Substitutions in an antibody Fv against PqqD

An arginine on a target loop, met by a cluster of acidic antibody side chains, is the most distinctive residue of this site. The target is PqqD, the peptide chaperone of pyrroloquinoline quinone biosynthesis, from an unclassified Alteromonas. All structures and binding outcomes here are computed, not measured.

Target sequence: MSCREVLMTMSNSQDSVSDNVTGSGLTQELTQELSQKLAKAPKLNRLFRLQFEKAQDCHVLLFPEGMIKLNPSAAEILTRVDGVKTQQEICDELRVAFPDAPEDLDEDVKAFLLHAEEKKWVVYVE

Starting heavy and light variable domains: VH: EVQLQESGPSLVKPSQTLSLTCSVTGDSITSDLWSWIRKFPGNKLEYMGYIDTEGEASYHPSLKSRISITRDTSKNQYYLQLNSVTTEDTATYYCASIYSHVWGAGTTVTVSS VL: DIVLTQSPATLSVTPGDSVSLSCRASQSVGNNLHWYQQKSHESPRLLIKYATILESGIPSRFSGSGSGTDFTLSINSVETEDFGMYFCQQFSDDTATFGGGTKLEIK

Predicted structure:
Amino acid sequence: MSCREVLMTMSNSQDSVSDNVTGSGLTQELTQELSQKLAKAPKLNRLFRLQFEKAQDCHVLLFPEGMIKLNPSAAEILTRVDGVKTQQEICDELRVAFPDAPEDLDEDVKAFLLHAEEKKWVVYVE
Amino acid sequence: EVQLQESGPSLVKPSQTLSLTCSVTGDSITSDLWSWIRKFPGNKLEYMGYIDTEGEASYHPSLKSRISITRDTSKNQYYLQLNSVTTEDTATYYCASIYSHVWGAGTTVTVSS
Amino acid sequence: DIVLTQSPATLSVTPGDSVSLSCRASQSVGNNLHWYQQKSHESPRLLIKYATILESGIPSRFSGSGSGTDFTLSINSVETEDFGMYFCQQFSDDTATFGGGTKLEIK
């Protein structure tokens, strides 16, 4: 395989609303968190470096203890992460770059960036 | 291409502060993690610490009480200060980038009374 | 701290020989293991990064293999410019450790 796999390892999310633990409150809280991040700009964690690895023809995410190979979708998102563009602006750029993208592109980008933040690959700035 | 060059004194007296400069060309000092490493007589390498893209330093625990790593982004330089040196600090000192894996040629510092 | 143990300490060979240099970690470092060459009075030069990736500009006679705790640097058909010191390095817990080195010398 060329450079892929990172997004696949991030698909371990769970839906925790099985018996109305907080009901509409939990769902509403999650929706509000996602909305707030849509207006904020992600940037790479200060210890991480995004780099194109020519010998392997893919982007990698470097950190002091290792290297993560990025699939093409992750690379398209992370190369647009600069601490200036908001999450929504990144989505808008991707729709221009990929005009045939499915309608759920924005949800995929949000999900990816949420998991990237959980893994400490990115942080958000105003 | 990234290049690093160490500069500073070759002789320091015990109890003084060792101060070294690393000059970086071919990359911005804000684009990598920048470290100091030393090689003792007998060829043992010791990692001393690094400064990150936002200017925060991390130090090896054995040196934490007497080491300081700082930078000047306008000069594209970063610095090592090692306080209260002893003859055991005699070594060749290298600056090196963590992600590009480029080292300077090193500068030999002798601590002698 | 993770200890990197290199062997042999010295390897005496004739140009044209093929050789392997060993680096063993005291605990798993995954693929976070890098190989450097240092000739006298020169800066260390990266040869192999992340255990197996040949650095741009390094001759293809150099290769790296291994993962976890056992790593090998191989040189196919040693050339006269290859003599010098070779060391491995890993990074963990905001610090690096280095192997003691293997000196490759002419027989």
């Amino acid at each position: 395989m060329s450079c892929r796999e990172v997004l696949m390892t991030m698909s371990n999310s769970q839906d925790s609303v099985s018996d109305n633990v907080t009901g509409s409150g939990l769902t509403q809280e999650l929706t509000q968190e996602l909305s707030q991040k849509l207006a904020k700009a992600p940037k790479l964690n200060r210890l991480f470096r995004l780099q194109f690895e020519k010998a392997q023809d893919c982007h990698v995410l470097l950190f002091p203890e290792g290297m993560i190979k990025l699939n093409p979708s992750a690379a398209e998102i992370l190369t647009r992460v600069d601490g200036v563009k908001t999450q929504q602006e990144i989505c808008d750029e991707l729709r221009v770059a990929f005009p045939d993208a499915p309608e759920d592109l924005d949800e995929d980008v949000k999900a990816f960036l949420l998991h990237a933040e959980e893994k400490k690959w990115v942080v958000y700035v105003e | 291409e990234v290049q690093l060059q160490e500069s500073g004194p070759s002789l320091v007296k015990p109890s003084q502060t060792l101060s070294l400069t690393c000059s970086v060309t071919g990359d911005s000092i804000t684009s990598d993690l920048w470290s100091w490493i030393r090689k003792f007589p007998g060829n043992k390498l010791e990692y001393m610490g690094y400064i990150d893209t936002e200017g925060e330093a991390s130090y090896h625990p054995s040196l934490k009480s007497r080491i300081s790593i700082t930078r000047d982004t306008s000069k594209n330089q970063y610095y090592l200060q090692l306080n209260s040196v002893t003859t055991e600090d005699t070594a060749t000192y290298y600056c090196a980038s963590i992600y590009s894996h480029v080292w300077g040629a090193g500068t030999t510092v002798t601590v002698s009374s | 701290d993770i200890v990197l143990t290199q062997s042999p300490a010295t390897l005496s060979v004739t140009p044209g020989d093929s050789v392997s240099l060993s680096c063993r970690a005291s605990q798993s470092v995954g693929n976070n293991l890098h190989w450097y060459q240092q000739k006298s009075h020169e800066s260390p030069r990266l040869l192999i990064k992340y255990a197996t990736i040949l650095e741009s500009g390094i001759p293809s006679r150099f290769s790296g293999s291994g993962s976890g705790t056992d790593f090998t640097l191989s040189i196919n058909s040693v050339e006269t410019e290859d003599f010098g010191m070779y060391f491995c390095q890993q990074f963990s817990d905001d610090t690096a450790t280095f192997g003691g080195g293997t000196k490759l010398e002419i027989k």

Numbering is sequential along each chain. The arginine is target Arg46, which faces heavy CDR-H2, while the light chain lies over the target's Pro64–Glu65 loop. Each candidate is compared with the parent, the best design so far.

Light Thr95Ile alters a CDR-L3 residue with no lasting target contact. Given this substitution, the binder is predicted to bind no differently. Isoleucine also stays clear of the target, which probably explains the indifference, although heavy Leu33 now reaches target Pro64. The parent stays.

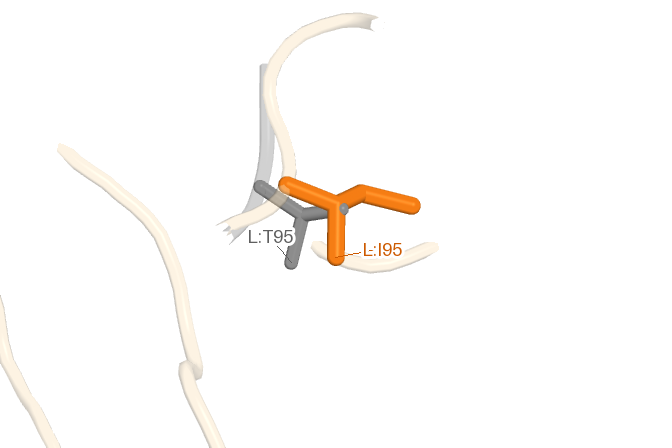
Light Thr95Ile, with no target residue near enough to draw; close-ups show the old side chain gray, the new one orange and target residues blue. Each close-up shows one of several predicted models, with close polar atoms joined by dashes; the text goes by what most predictions agree on, which may be fewer bonds.

Light Tyr50Arg replaces a CDR-L2 ring that rests on target Leu62, Gly66 and Met67. With it introduced, predicted affinity falls steeply. The candidate cannot be placed reliably on the target and is dropped. A flexible cation is presumably a poor cover for this nonpolar patch.

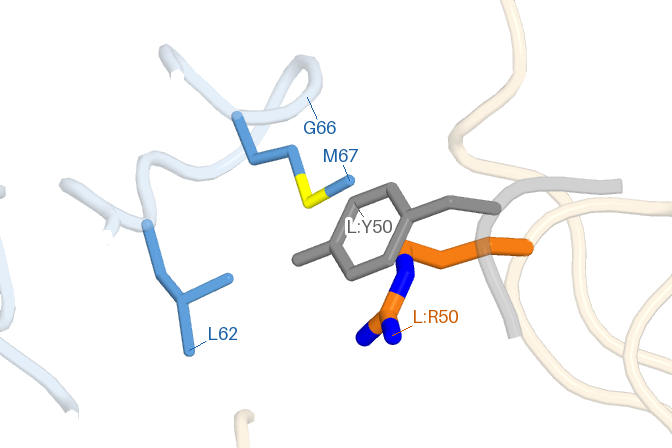
Light Tyr50Arg beside target Leu62, Gly66 and Met67.

Light Phe91Leu shrinks a CDR-L3 side chain lying against target Pro64. This variant is predicted to bind about as strongly as the parent, which stays. Leucine only grazes the proline, heavy Tyr99 loses its contact there, and light Asn32 and Asp93 lose hydrogen bonds to target Glu65. Heavy Thr53 gains packing on target Arg46. The contacts do not explain why these losses cost so little.

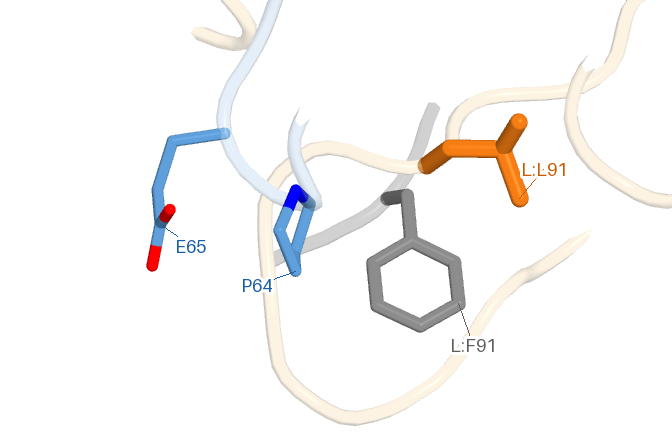
Light Phe91Leu near target Pro64 and Glu65.

Light Ile53Glu puts an acid in CDR-L2, where isoleucine touches target Gln56 and Met67. The candidate is expected to bind no differently, and is not kept. The glutamate leans on target Ala55 and approaches the like-charged target Glu53, while heavy Tyr99 gains a hydrogen bond to the target Leu62 backbone. Gains and losses may cancel.

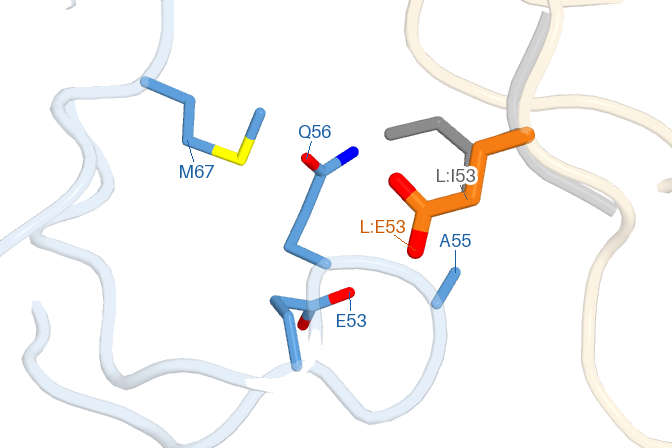
Light Ile53Glu with target Glu53, Ala55, Gln56 and Met67.

Heavy Asp52Arg reverses the charge of a CDR-H2 residue that packs against and salt-bridges target Arg46. Computed affinity drops sharply. No trustworthy binding mode emerges, probably because attraction to Arg46 turns into repulsion and a much longer side chain needs room. Aspartate stays.

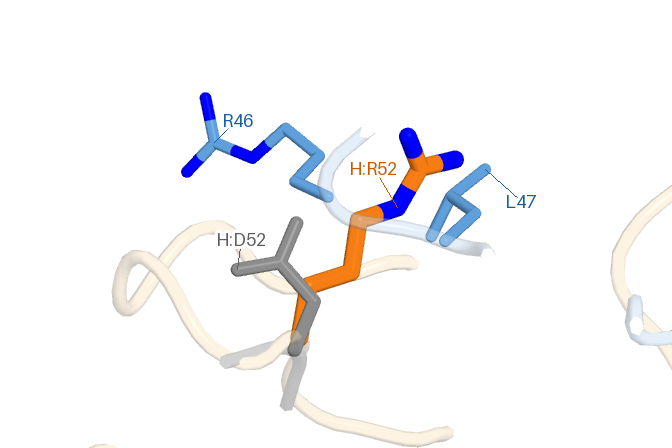
Heavy Asp52Arg, laid onto the parent's pose, near target Arg46 and Leu47.

Heavy Thr53Ala removes the neighbouring side chain's hydrogen bond to the target Arg46 backbone. The variant seems, in the model, to bind about as strongly as the parent, which stays. Alanine hardly reaches Arg46, heavy Glu54 loses its salt bridge to that arginine, and heavy Glu56 loses its packing there. These contacts appear dispensable, perhaps because heavy Asp52 still pairs with the charge.

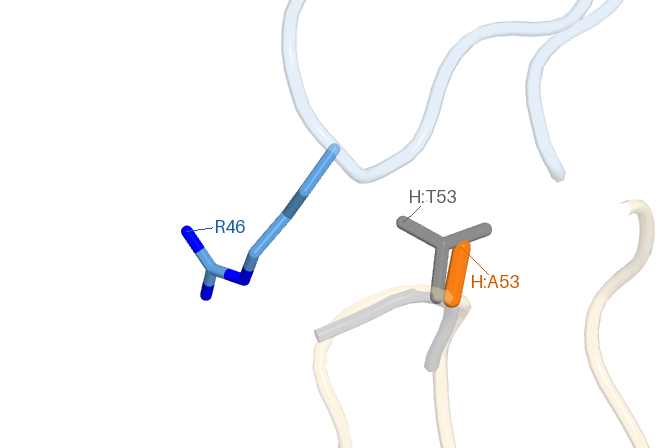
Heavy Thr53Ala beside target Arg46.

Heavy Glu54Tyr replaces a CDR-H2 acid that salt-bridges target Lys43 and Arg46 and lies along the latter. With this substitution the binder is predicted to bind worse, so it is dropped. Tyrosine still packs against Arg46, but the salt bridges go, as does heavy Glu56's contact. Since the previous candidate tolerates losing the bridge to Arg46, the link to Lys43 or the overall negative charge may be what matters.

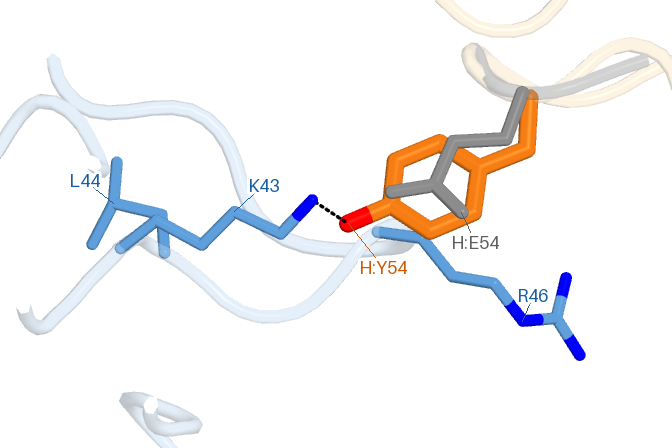
Heavy Glu54Tyr with target Lys43, Leu44 and Arg46.

Light Lys49Ile changes a framework residue that forms a salt bridge with target Glu53. Predicted affinity falls. Isoleucine scarcely contacts the glutamate and cannot offset its charge, which suggests that this ion pair contributes despite lying outside the CDRs. Lysine stays.

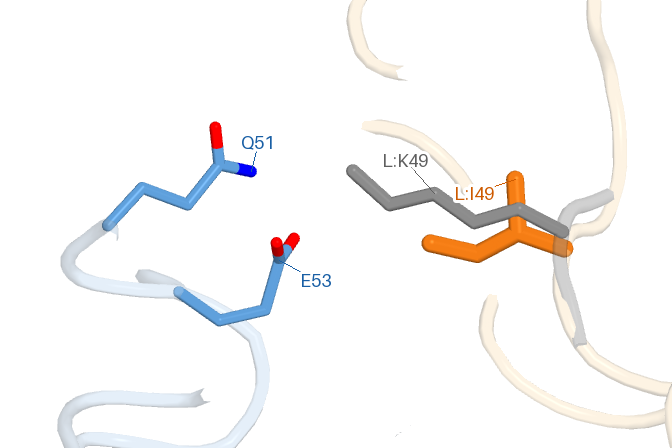
Light Lys49Ile near target Gln51 and Glu53.

Heavy Thr53Gln lengthens the residue that hydrogen-bonds to the target Arg46 backbone. The variant is expected to bind about as strongly as the parent, and is not kept. Glutamine bonds to the backbones of target Arg46 and Phe48 and packs against Arg46. Neither adding contacts here nor removing them shifts the prediction, so the position looks permissive.

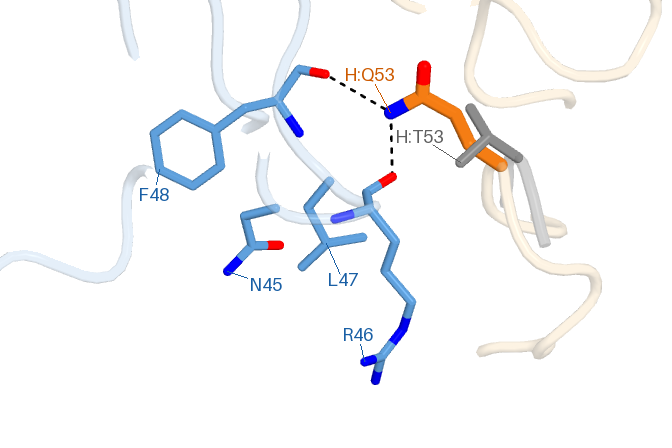
Heavy Thr53Gln with target Asn45, Arg46, Leu47 and Phe48.

Heavy Leu33Glu charges a CDR-H1 position that sits against target Leu47. This candidate is expected to bind far worse, and is discarded. Its placement on the target becomes uncertain. A carboxylate pressed against leucine would probably shed water without finding a polar partner.

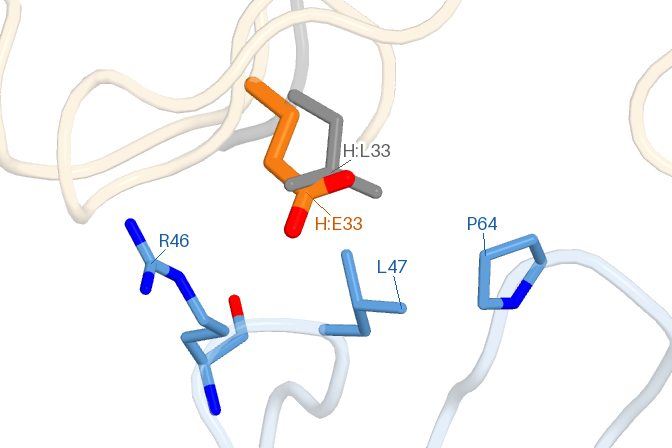
Heavy Leu33Glu, laid onto the parent's pose, near target Arg46, Leu47 and Pro64.

Heavy Tyr50Asp exchanges a CDR-H2 ring, also touching target Leu47, for a short acid. Modelled affinity falls heavily, and no dependable arrangement of the complex is found. Leu47 appears to need nonpolar cover from this side too, despite the basic residues nearby. Tyrosine stays.

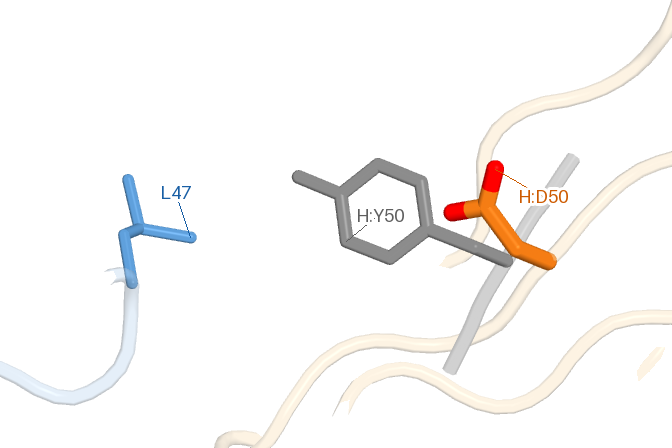
Heavy Tyr50Asp beside target Leu47.

Heavy Tyr99Asp alters the CDR-H3 residue that hydrogen-bonds to the target Leu47 backbone and nestles among target Arg49, Leu62, Phe63 and Pro64. The variant is predicted to bind much less strongly than the parent, and is dropped. The model settles on no convincing complex. Aspartate is probably too short and too charged to fill this largely nonpolar space.

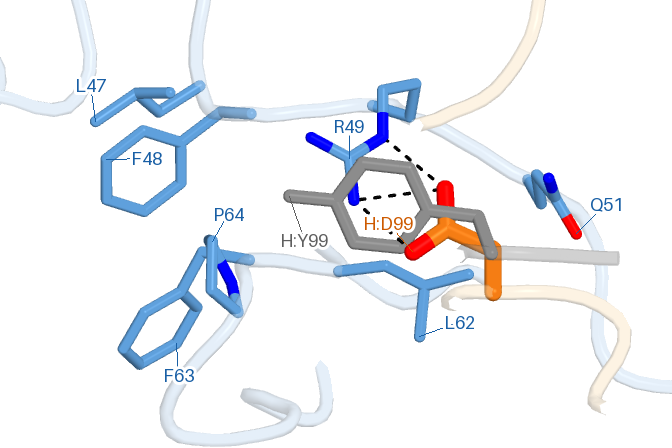
Heavy Tyr99Asp among target Leu47, Arg49, Leu62, Phe63 and Pro64.

Light Asn31Lys adds a positive charge at a CDR-L1 position with no persistent target contact. Given this substitution, the binder is predicted to bind better, and the candidate becomes the parent. Lysine makes no lasting contact either, and the only gain is heavy Thr53 packing against target Arg46. Longer-range attraction to target Glu65 is conceivable, but the contacts do not explain the result.

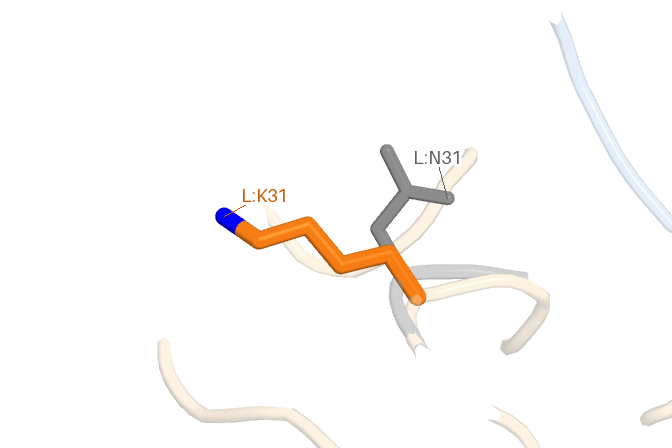
Light Asn31Lys, with no target residue near enough to draw.

Light Asp93Glu extends a CDR-L3 acid whose backbone hydrogen-bonds to target Glu65 while its side chain sits near that like charge. Predicted affinity holds steady against the new parent, so aspartate stays. The backbone bond persists and the close approach of charges disappears, suggesting that the repulsion costs little.

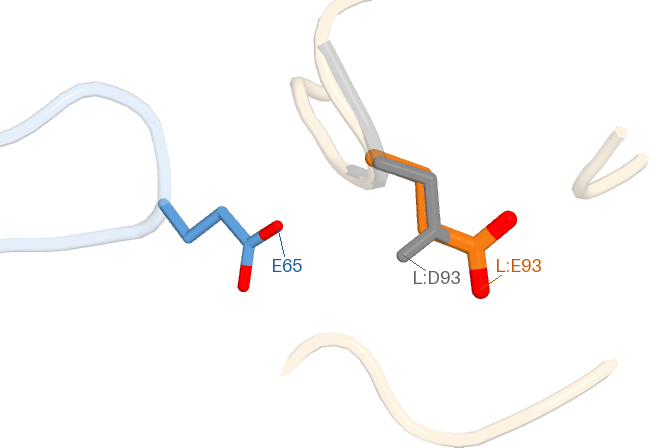
Light Asp93Glu beside target Glu65.

Heavy Asp32Tyr replaces a CDR-H1 salt-bridge partner of target Arg49. The variant is computed to bind far less strongly than the parent, and is dropped. Its position on the target is unresolved. Heavy Asp27 also pairs with Arg49 in the parent but apparently cannot compensate; lost charge, added bulk or both may be responsible.

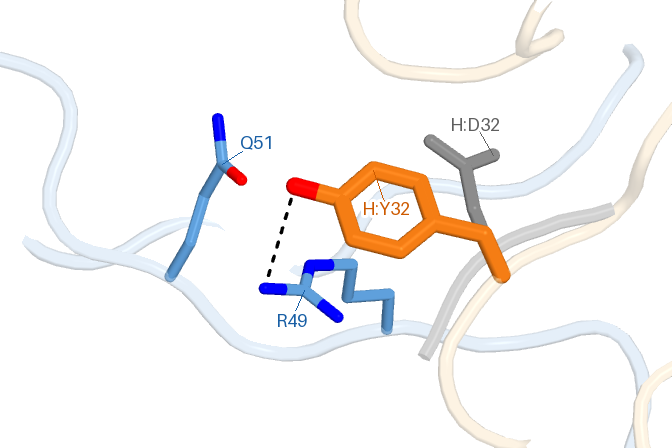
Heavy Asp32Tyr near target Arg49 and Gln51.

Heavy Tyr99His puts a smaller ring at the position that bonds to the target Leu47 backbone and touches target Arg49, Leu62, Phe63 and Pro64. The candidate is expected to bind better, and becomes the parent. Histidine keeps all these contacts. Heavy Leu33 now reaches target Pro64, and heavy Thr53 gains a main-chain hydrogen bond with target Arg46, while light Asn32 loses its bond to the Pro64 backbone. A compact ring may let the heavy loops settle closer while still filling space that aspartate cannot.

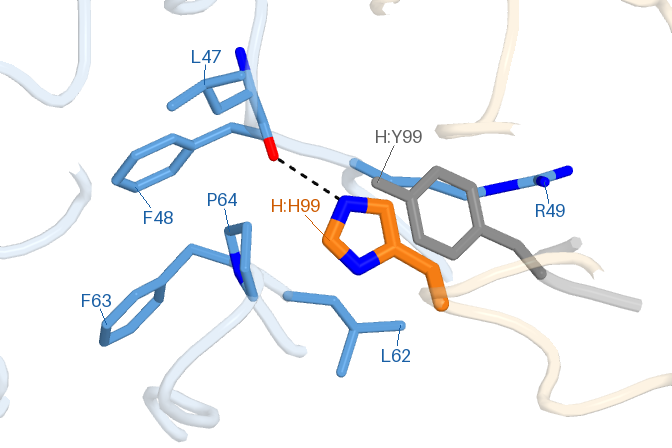
Heavy Tyr99His among target Leu47, Arg49, Leu62, Phe63 and Pro64.

The best design overall carries light Asn31Lys + heavy Tyr99His. It is predicted to bind far better than the starting Fv, with moderate confidence in the modelled interface.

Final sequences: VH: EVQLQESGPSLVKPSQTLSLTCSVTGDSITSDLWSWIRKFPGNKLEYMGYIDTEGEASYHPSLKSRISITRDTSKNQYYLQLNSVTTEDTATYYCASIHSHVWGAGTTVTVSS VL: DIVLTQSPATLSVTPGDSVSLSCRASQSVGKNLHWYQQKSHESPRLLIKYATILESGIPSRFSGSGSGTDFTLSINSVETEDFGMYFCQQFSDDTATFGGGTKLEIK

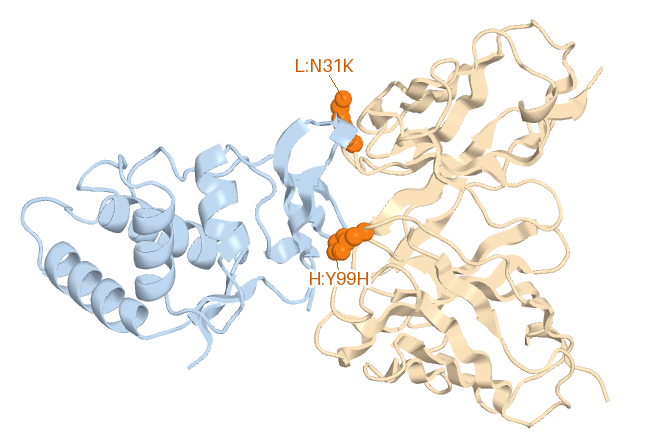
The final complex, with the target pale blue, the binder pale orange, and the side chains of light Asn31Lys + heavy Tyr99His as orange spheres.

For this target, the predictions favor nonpolar packing flanked by matched charges. Heavy Leu33 and Tyr50 cover target Leu47, and light Tyr50 covers target Leu62, Gly66 and Met67. Heavy position 99 does best with a hydrogen-bonding ring, histidine ahead of tyrosine. The favored charges are acids at heavy 32, 52 and 54, facing target Arg49, Arg46 and Lys43, and lysine at light 49, facing target Glu53. Lysine at light 31 is also favored, without a direct contact. Heavy 53 and light 53, 91, 93 and 95 tolerate the substitutions tried. The predictions argue against charging the main packing positions, placing a cation opposite target Arg46, or trading the favored salt-bridging residues for uncharged bulk.